# Interface mutations in a minibinder designed against a NUDIX hydrolase

The target was a NUDIX hydrolase from Alphaproteobacteria.

Target sequence: MIRRFGERVKPEKRYTLRHGAYGVLIRNGQVLLTHQSAPLPEFQLPGGGIDPGESAVTALHREVFEETGWAITGLRRLGAFRRFTYMPDYEIWAEKLCTIYLARPVLRRGPPSEPAHRAVWLAPEAALEALENAGDHHFLQSALRSLSRRAA

Starting minibinder sequence: MTIESRFLRAGREATRVVGKNGTDEDKKRLRSAFEDYEDTINGDDDLSEDEAKAKIAGLISILNDLIKKNQ

In silico complex, binder last:
């Protein structure tokens, strides 16, 4: 069962399913997030929608590069969650199925190519504080706990 | 609590109340505060560590003003 986080489902809305891939990105004890400045400031796990004919893994590599400029490695699927939200750029109500990976940034290949996105490196406690999306927060917290146990 | 955690906590609350009750001007002030924060933590403004902390404290004050206005 895929857990829902965030806004309650509005029974009067028709939701379009959109599948996306997002990453908990950790390098040298720091978490890489994106910051979207509009319409309101929001820190997010890097990632986005899976294009037609694209695997989730390929989508994650592409989206992380587009949003942060970083190449990643060591992808491991952590799980998924559902988020129900209005997407103003597409003028739709969406059921976003968010598949979450753990990965490690290894090389910054250039500036991000997405307007209004900005890569930000944060200490783990700050990253947990920054994430407003409860699903993103849940998976970051889970990944950090798992990594601490492995390092012990 | 680190000054970074203080900024982010205030930023989250300011974003919540400004998103709910804020004017367009309040939203612009909010965005500018985050942009200035990011310039500072990325080193784009060439501030010393002490100057950066003072800058971020000022940004927290702006966020707290936005919270008070809109809560």
């Amino acid at each position: 069962m895929i857990r829902r986080f965030g806004e309650r489902v509005k029974p009067e809305k028709r939701y379009t399913l959109r599948h996306g891939a997002y990453g908990v990105l950790i390098r040298n004890g720091q978490v890489l997030l994106t910051h979207q400045s509009a319409p309101l400031p929001e820190f997010q796990l890097p990632g986005g929608g899976i294009d037609p004919g694209e695997s989730a893994v390929t989508a994650l590599h592409r989206e992380v590069f587009e949003e942060t400029g970083w190449a990643i490695t060591g992808l491991r699927r952590l799980g998924a969650f559902r988020r129900f939200t209005y997407m103003p750029d597409y003028e739709i109500w969406a059921e976003k199925l968010c598949t979450i990976y753990l990965a490690r940034p290894v090389l910054r290949r250039g500036p991000p190519s997405e307007p209004a996105h900005r890569a930000v490196w944060l200490a783990p406690e700050a990253a947990l504080e920054a994430l407003e999306n409860a699903g993103d927060h849940h998976f970051l917290q889970s990944a950090l706990r798992s990594l601490s146990r492995r390092a012990a | 609590m680190t000054i970074e955690s203080r900024f982010l906590r205030a930023g989250r609350e300011a974003t919540r109340v400004v998103g709910k009750n804020g004017t367009d001007e309040d939203k612009k002030r909010l965005r500018s505060a985050f942009e200035d924060y990011e310039d500072t933590i990325n080193g784009d403004d060439d501030l010393s560590e002490d100057e950066a902390k003072a800058k971020i404290a000022g940004l927290i004050s702006i966020l707290n003003d936005l919270i008070k206005k809109n809560q």

All structures and all effects of mutation were inferred from computational predictions rather than measured.

## 1. Variant R12E

The starting design served as the initial baseline. In its first helix, R12 formed a salt bridge with target E129, hydrogen-bonded to that residue's backbone and rested against target E132. When R12E was assessed, the binder was predicted to underperform the baseline. The variant could not be placed on the target with confidence. The mutation put a carboxylate beside two target glutamates, and so probably turned an attraction into a repulsion.

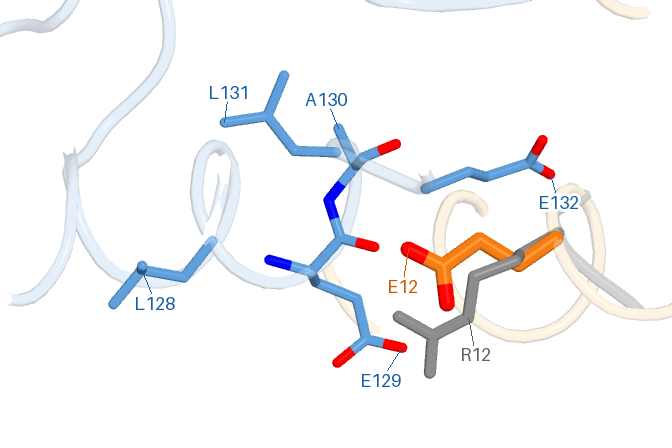
R12E is overlaid on the baseline pose, with the old side chain in gray, the new one in orange and target residues, including E129 and E132, in blue. Dashes in these pictures mark polar contacts in a single prediction; only those that persist from model to model count as bonds in the text.

## 2. Variant T15M

T15M lengthened a small side chain in the binder's first helix that lay against L40, a target loop residue. The resulting protein was modelled as a looser binder than the baseline, and no reliable binding arrangement emerged. Methionine is ordinarily a good partner for leucine, so the difficulty may have been its length rather than its chemistry.

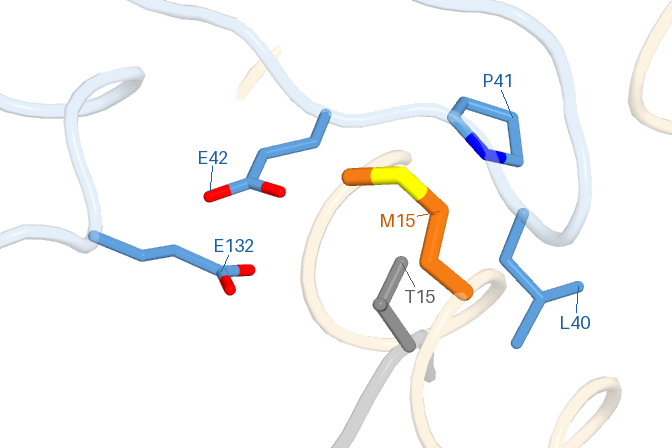
T15M is shown with target L40, P41, E42 and E132.

## 3. Variant T15F

T15F replaced the same threonine, the neighbor of target L40, with an aromatic residue. Predicted affinity after this mutation stood below that of the baseline, and the binder's position was again uncertain. Since a flexible chain and a rigid ring had both fared worse than threonine, the space beside this target loop seemed to suit a compact residue.

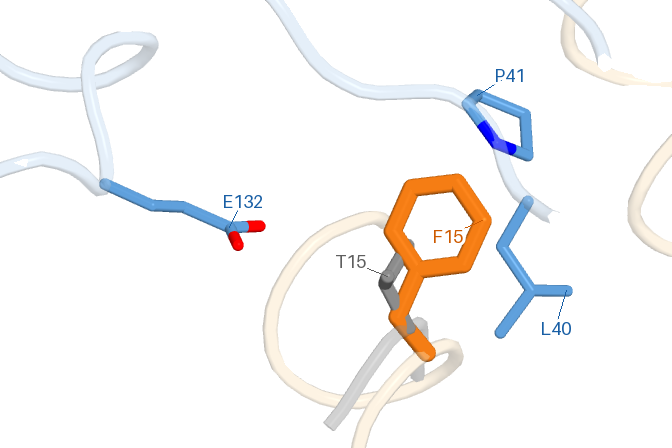
T15F is shown beside target L40, P41 and E132.

## 4. Variant E38R

E38R reversed a charge in the binder's second helix. The glutamate had lain against target H35, R118 and V120, all strand residues, making a hydrogen bond to H35 and a salt bridge with R118. The variant's computed affinity decreased, and its contacts could not be assigned reliably. A long, positively charged side chain was probably repelled by target R118 and may also have crowded the site.

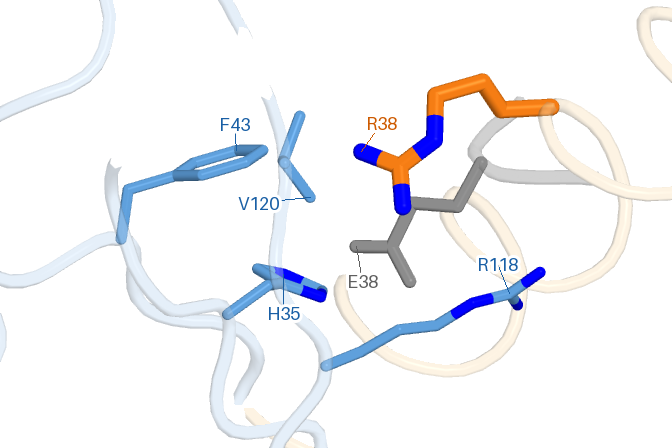
E38R is superimposed on the baseline pose among target H35, F43, R118 and V120.

## 5. Variant D44Q

D44, in a binder loop, also formed a salt bridge with target R118, and D44Q removed its charge. On assessment, this binder was predicted to perform much like the baseline. Q44 made no persistent contact with the target, while binder E35 came to rest against R118. The loop salt bridge therefore appeared dispensable, perhaps because other acidic binder residues surrounded the same arginine. The mutation was not kept.

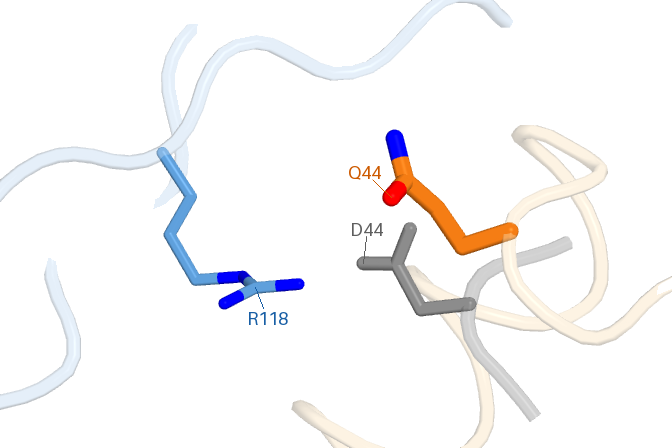
D44Q is shown with target R118.

## 6. Variant F34Q

F34Q placed a polar amide in the binder's second helix, where the phenylalanine had nestled against target H35, P41 and F43. The resulting design was expected to bind more loosely than the baseline. No dependable model of the complex was obtained. These target residues all present rings, and glutamine probably lacked the broad nonpolar face needed to cover them.

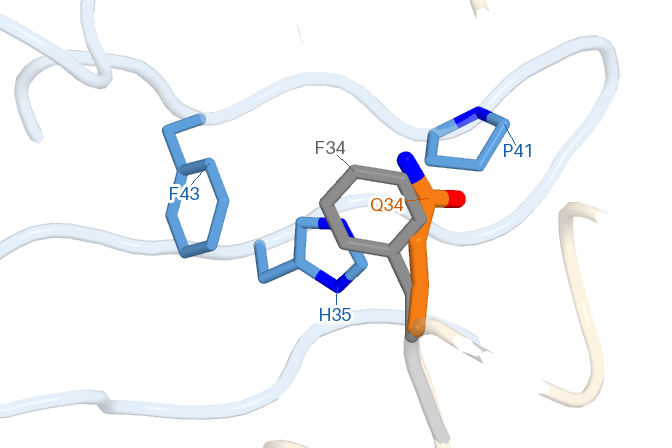
F34Q is laid over the baseline pose next to target H35, P41 and F43.

## 7. Variant L30P

One helical turn earlier, binder L30 touched target P41. Affinity after L30P was computed to lie below that of the baseline, and the binding geometry was left unresolved. Proline lacks a backbone amide hydrogen and tends to distort helices, so the mutation may have disturbed the second helix as well as removing the leucine contact. The two effects could not be separated.

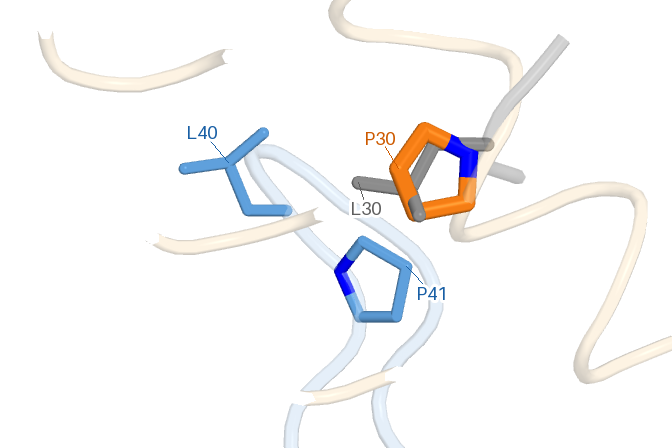
L30P is overlaid on the baseline pose near target L40 and P41.

## 8. Variant S5Q

S5Q extended a residue near the start of the binder's first helix, where serine only grazed target E129. The variant's predicted affinity increased. Q5 lay against E125, on the same target helix as E129, which suggested that the longer side chain reached surface that serine could not while remaining polar enough for acidic surroundings. S5Q was carried forward into the baseline.

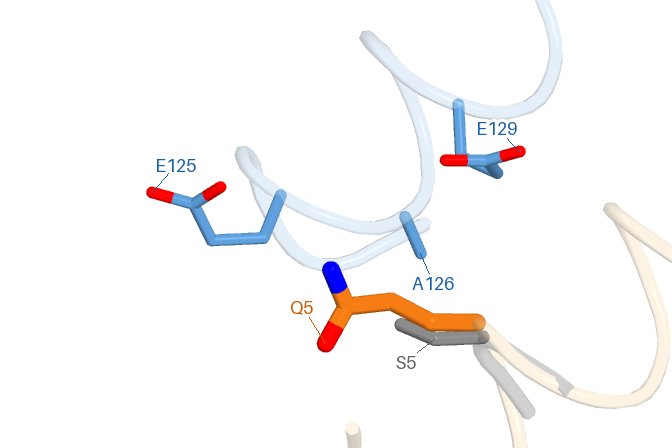
S5Q is shown with target E125, A126 and E129.

## 9. Variant R12Q

In the new baseline, binder R12 retained its salt bridge with target E129. When the neutral replacement R12Q was assessed, the binder was predicted to underperform the baseline by a wide margin, and it had no well-defined position on the target. Taken with R12E, this suggested that avoiding repulsion was not enough, and that arginine's positive charge and reach were themselves valuable.

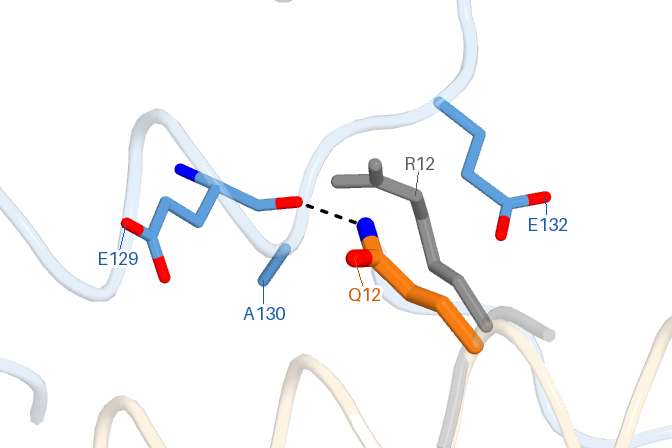
R12Q is shown alongside target E129, A130 and E132.

## 10. Variant Q5N

Q5N shortened the binder glutamine that touched target E125 by one methylene group. The resulting protein was modelled as about as tight a binder as the baseline. N5 made only glancing contact with target E125, A126 and E129, so the contacts did not readily explain why it matched glutamine when serine had not. The shared amide may have mattered more than reach. Q5 was retained.

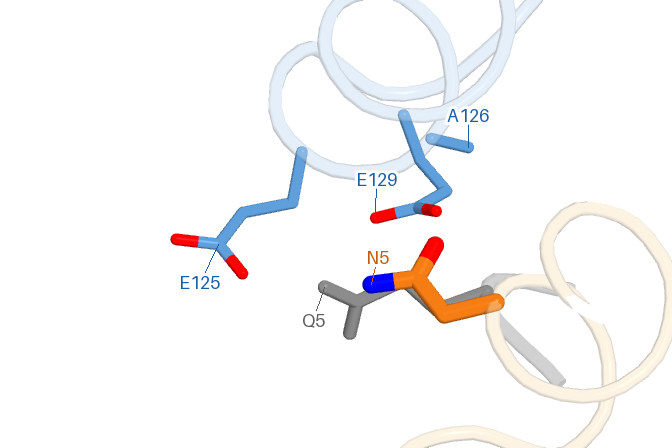
Q5N is shown near target E125, A126 and E129.

## 11. Variant I41M

I41M exchanged a branched side chain in the binder's second helix, in contact with target V120, for a longer, unbranched one. Predicted affinity afterwards stood far above that of the baseline.

M41 now lay against target L122, further along the same strand, and binder Y37 joined it there. Elsewhere, binder R12 gained a salt bridge with target E132 and binder E35 met target R118, while binder D44 lost its salt bridge with that arginine. Methionine's reach and flexibility probably allowed both helices to settle more favorably. The baseline now carried S5Q and I41M.

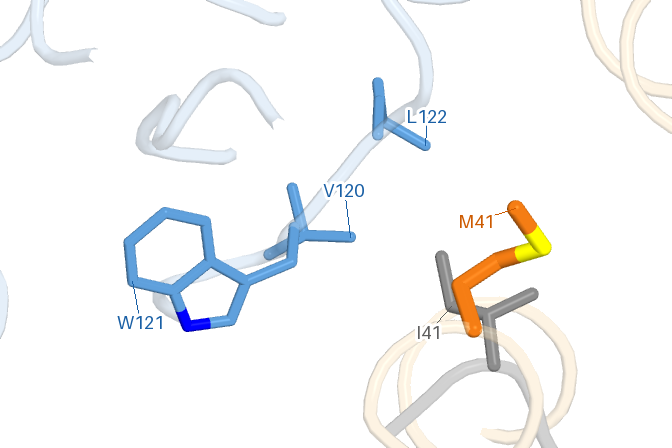
I41M is shown with target V120, W121 and L122.

## 12. Variant F34L

Binder F34 still sat against target H35, P41 and F43, and F34L removed its ring while keeping the position hydrophobic. The variant's computed affinity decreased sharply, and no trustworthy placement was found. Because neither glutamine nor leucine had substituted for it, phenylalanine seemed to contribute through its size and flat aromatic shape as well as its hydrophobicity.

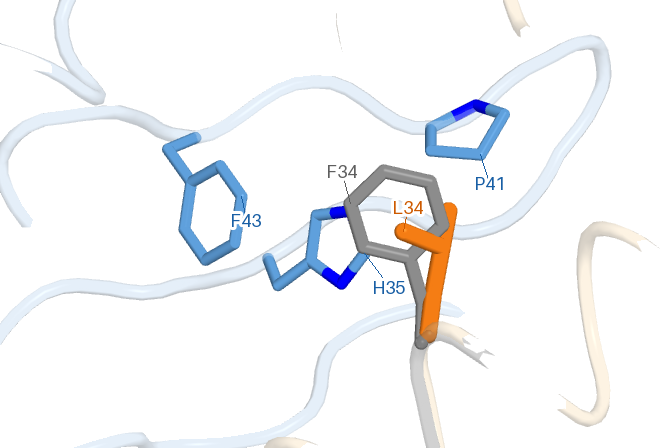
F34L is superimposed on the baseline pose beside target H35, P41 and F43.

## 13. Variant Q5F

In this baseline, binder Q5 touched target E125, A126 and E129. With Q5F, the binder was predicted to perform far worse than the baseline, and the complex could not be modelled with confidence. A bulky, rigid ring probably fitted poorly between the target glutamates, where it could shield their charges from water without offering the hydrogen bonds available from an amide.

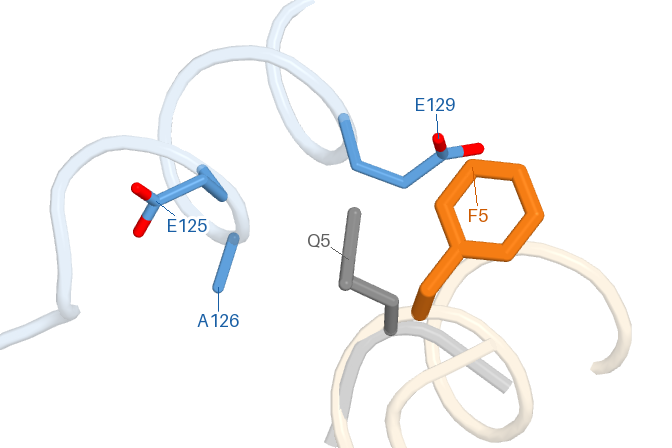
Q5F is laid over the baseline pose with target E125, A126 and E129.

## 14. Variant E35D

E35D shortened an acidic residue in the binder's second helix that lay against target R118 and shared a backbone hydrogen bond with it. The resulting design was predicted to be a much looser binder than the baseline, with no reliable bound arrangement. Aspartate's shorter reach or lower helix propensity may have mattered in this particular sequence background, but the contacts did not explain so large an effect.

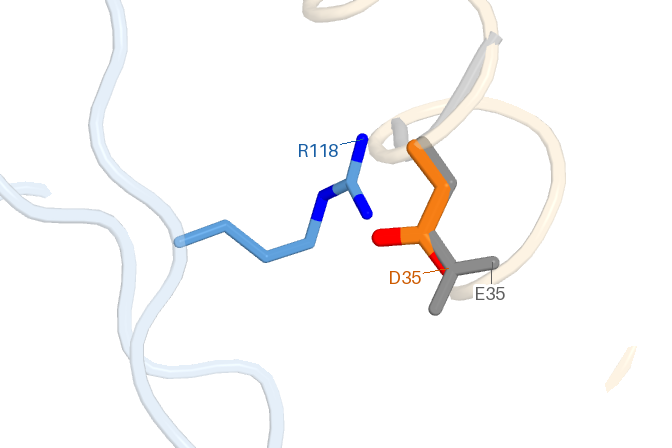
E35D is overlaid on the baseline pose next to target R118.

## 15. Variant E38I

E38I put a nonpolar residue in place of the binder glutamate that hydrogen-bonded to target H35, paired with R118 and touched V120. Computed affinity after the mutation stood far above that of the baseline.

I38 gave up the polar interactions but stayed against target H35, R118 and V120, and also reached F43. Binder Y37 likewise gained contact with F43. Binder E35 exchanged its packing against R118 for a salt bridge, and binder D44 recovered its own. The site probably favored a hydrophobic residue because partly burying a carboxylate is costly, and neighboring acids could satisfy the arginine instead. This reading also fitted the poor prediction for E38R. E38I joined S5Q and I41M in the baseline.

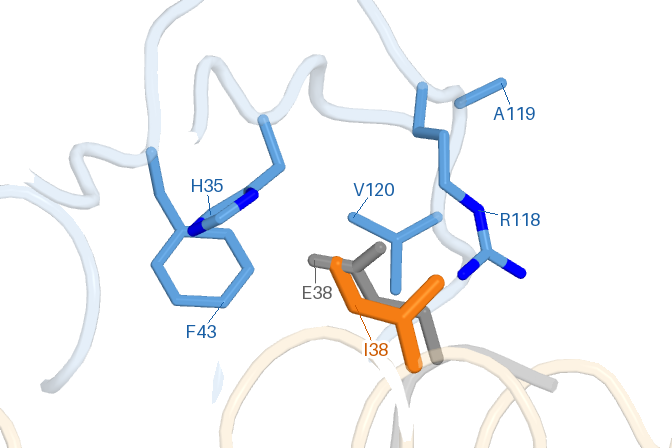
E38I is shown among target H35, F43, R118 and V120.

## 16. Variant E35Q

Binder E35 now held target R118 through both a salt bridge and a backbone hydrogen bond, and E35Q removed its charge. The variant's predicted affinity was essentially maintained. Q35 preserved the backbone interaction and replaced the salt bridge with a hydrogen bond, suggesting that a neutral polar partner sufficed here. The baseline was unchanged.

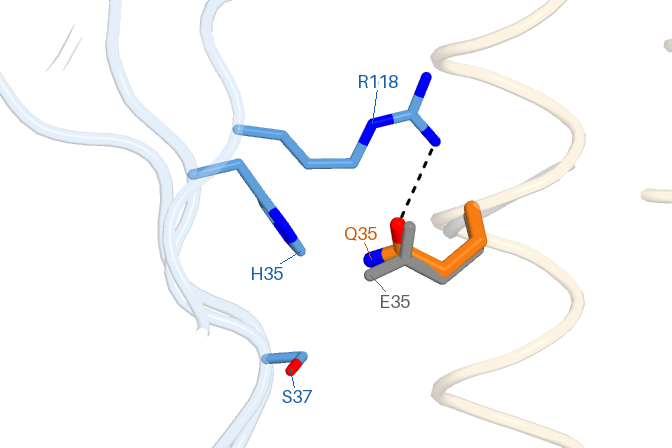
E35Q is shown with target H35, S37 and R118.

## 17. Variant Q5N in the I38/M41 background

Q5N was assessed again, this time with binder Q5 lying against target E125 and A126. The binder was expected to perform about as well as the baseline. N5 rested against target E129 instead, so either amide appeared able to find a contact along this target helix. Glutamine again stayed in place.

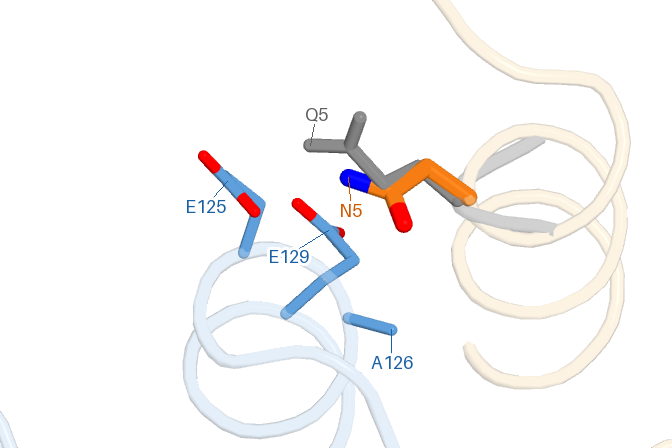
Q5N is shown beside target E125, A126 and E129.

## 18. Variant E35N

E35N both shortened and neutralized the binder glutamate paired with target R118. The resulting protein was modelled as roughly as tight a binder as the baseline. N35 kept the backbone hydrogen bond and made a further hydrogen bond to R118, while binder D44 lost its salt bridge. As D44Q and E35Q had suggested, neither ion pair seemed essential. The mutation was not adopted.

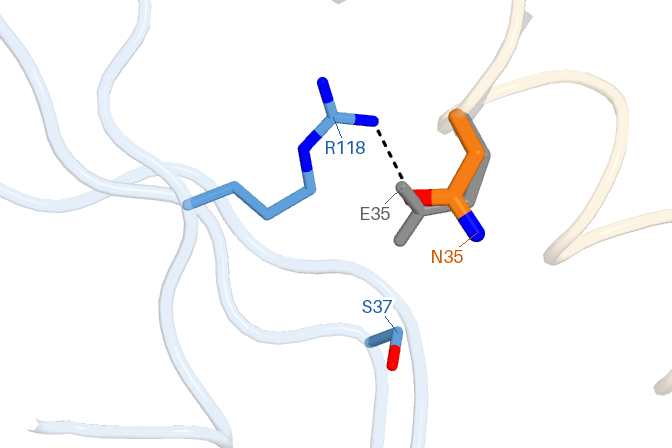
E35N is shown near target S37 and R118.

## 19. Variant E35D in the I38/M41 background

E35D was revisited with I38 present and binder E35 forming a salt bridge and a backbone hydrogen bond with target R118. Predicted affinity stood about level with that of the baseline, which was retained. D35 preserved both interactions, although binder D44 lost its salt bridge.

The same mutation had been very costly in variant 14, and the two backgrounds differed only at position 38. Better hydrophobic packing by I38, or the removal of a nearby negative charge, may have made position 35 more forgiving.

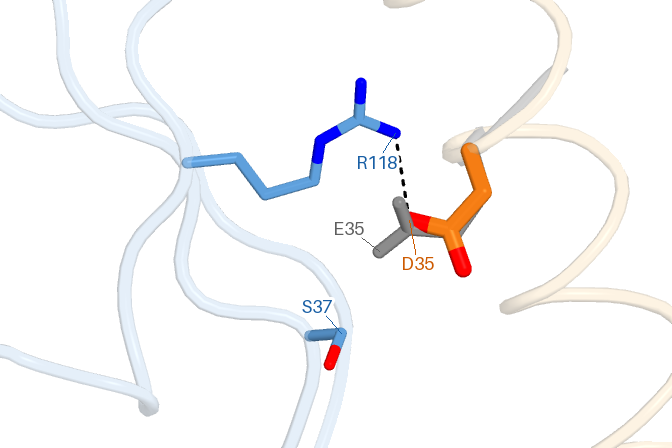
E35D is shown with target S37 and R118.

## The final design and the preferences of the target

The best design overall was variant 15, which carried S5Q, E38I and I41M. It was predicted to bind far better than the starting design, and its interface was modelled with confidence.

Final minibinder sequence: MTIEQRFLRAGREATRVVGKNGTDEDKKRLRSAFEDYIDTMNGDDDLSEDEAKAKIAGLISILNDLIKKNQ

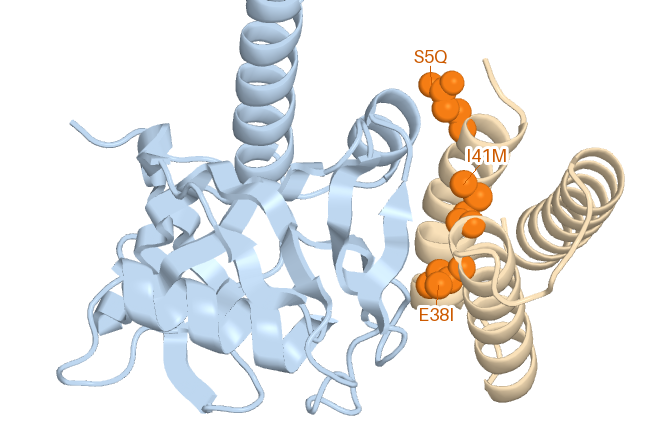
The whole final complex is shown with the target in pale blue, the binder in pale orange and the side chains that differ from the start as orange spheres.

The predictions favored a hydrophobic face on the binder's second helix. This comprised an aromatic F34 against target H35, P41 and F43, a nonpolar I38 reaching target F43 and V120, and a flexible M41 against target L122, with L30 covering target P41. The largest gains came at positions 38 and 41.

On the first helix, the predictions favored residues suited to an acidic surface: arginine at position 12, facing target E129 and E132, and glutamine or asparagine at position 5. Beside target L40, the compact T15 was preferred to both larger residues tried. Binder L8 and R9 also contacted the target, as did N42 further along the chain, but their importance was not tested.

Around target R118, individual salt bridges mattered less. Binder D44 could be neutralized in the starting design, and position 35 accepted either acid or either amide with I38 present, although aspartate had been poorly tolerated alongside E38. The predictions argued against removing the positive charge at binder position 12, adding hydrophobic bulk at 5 or 15, placing proline at 30, giving up the ring at 34, or putting a charged side chain at 38.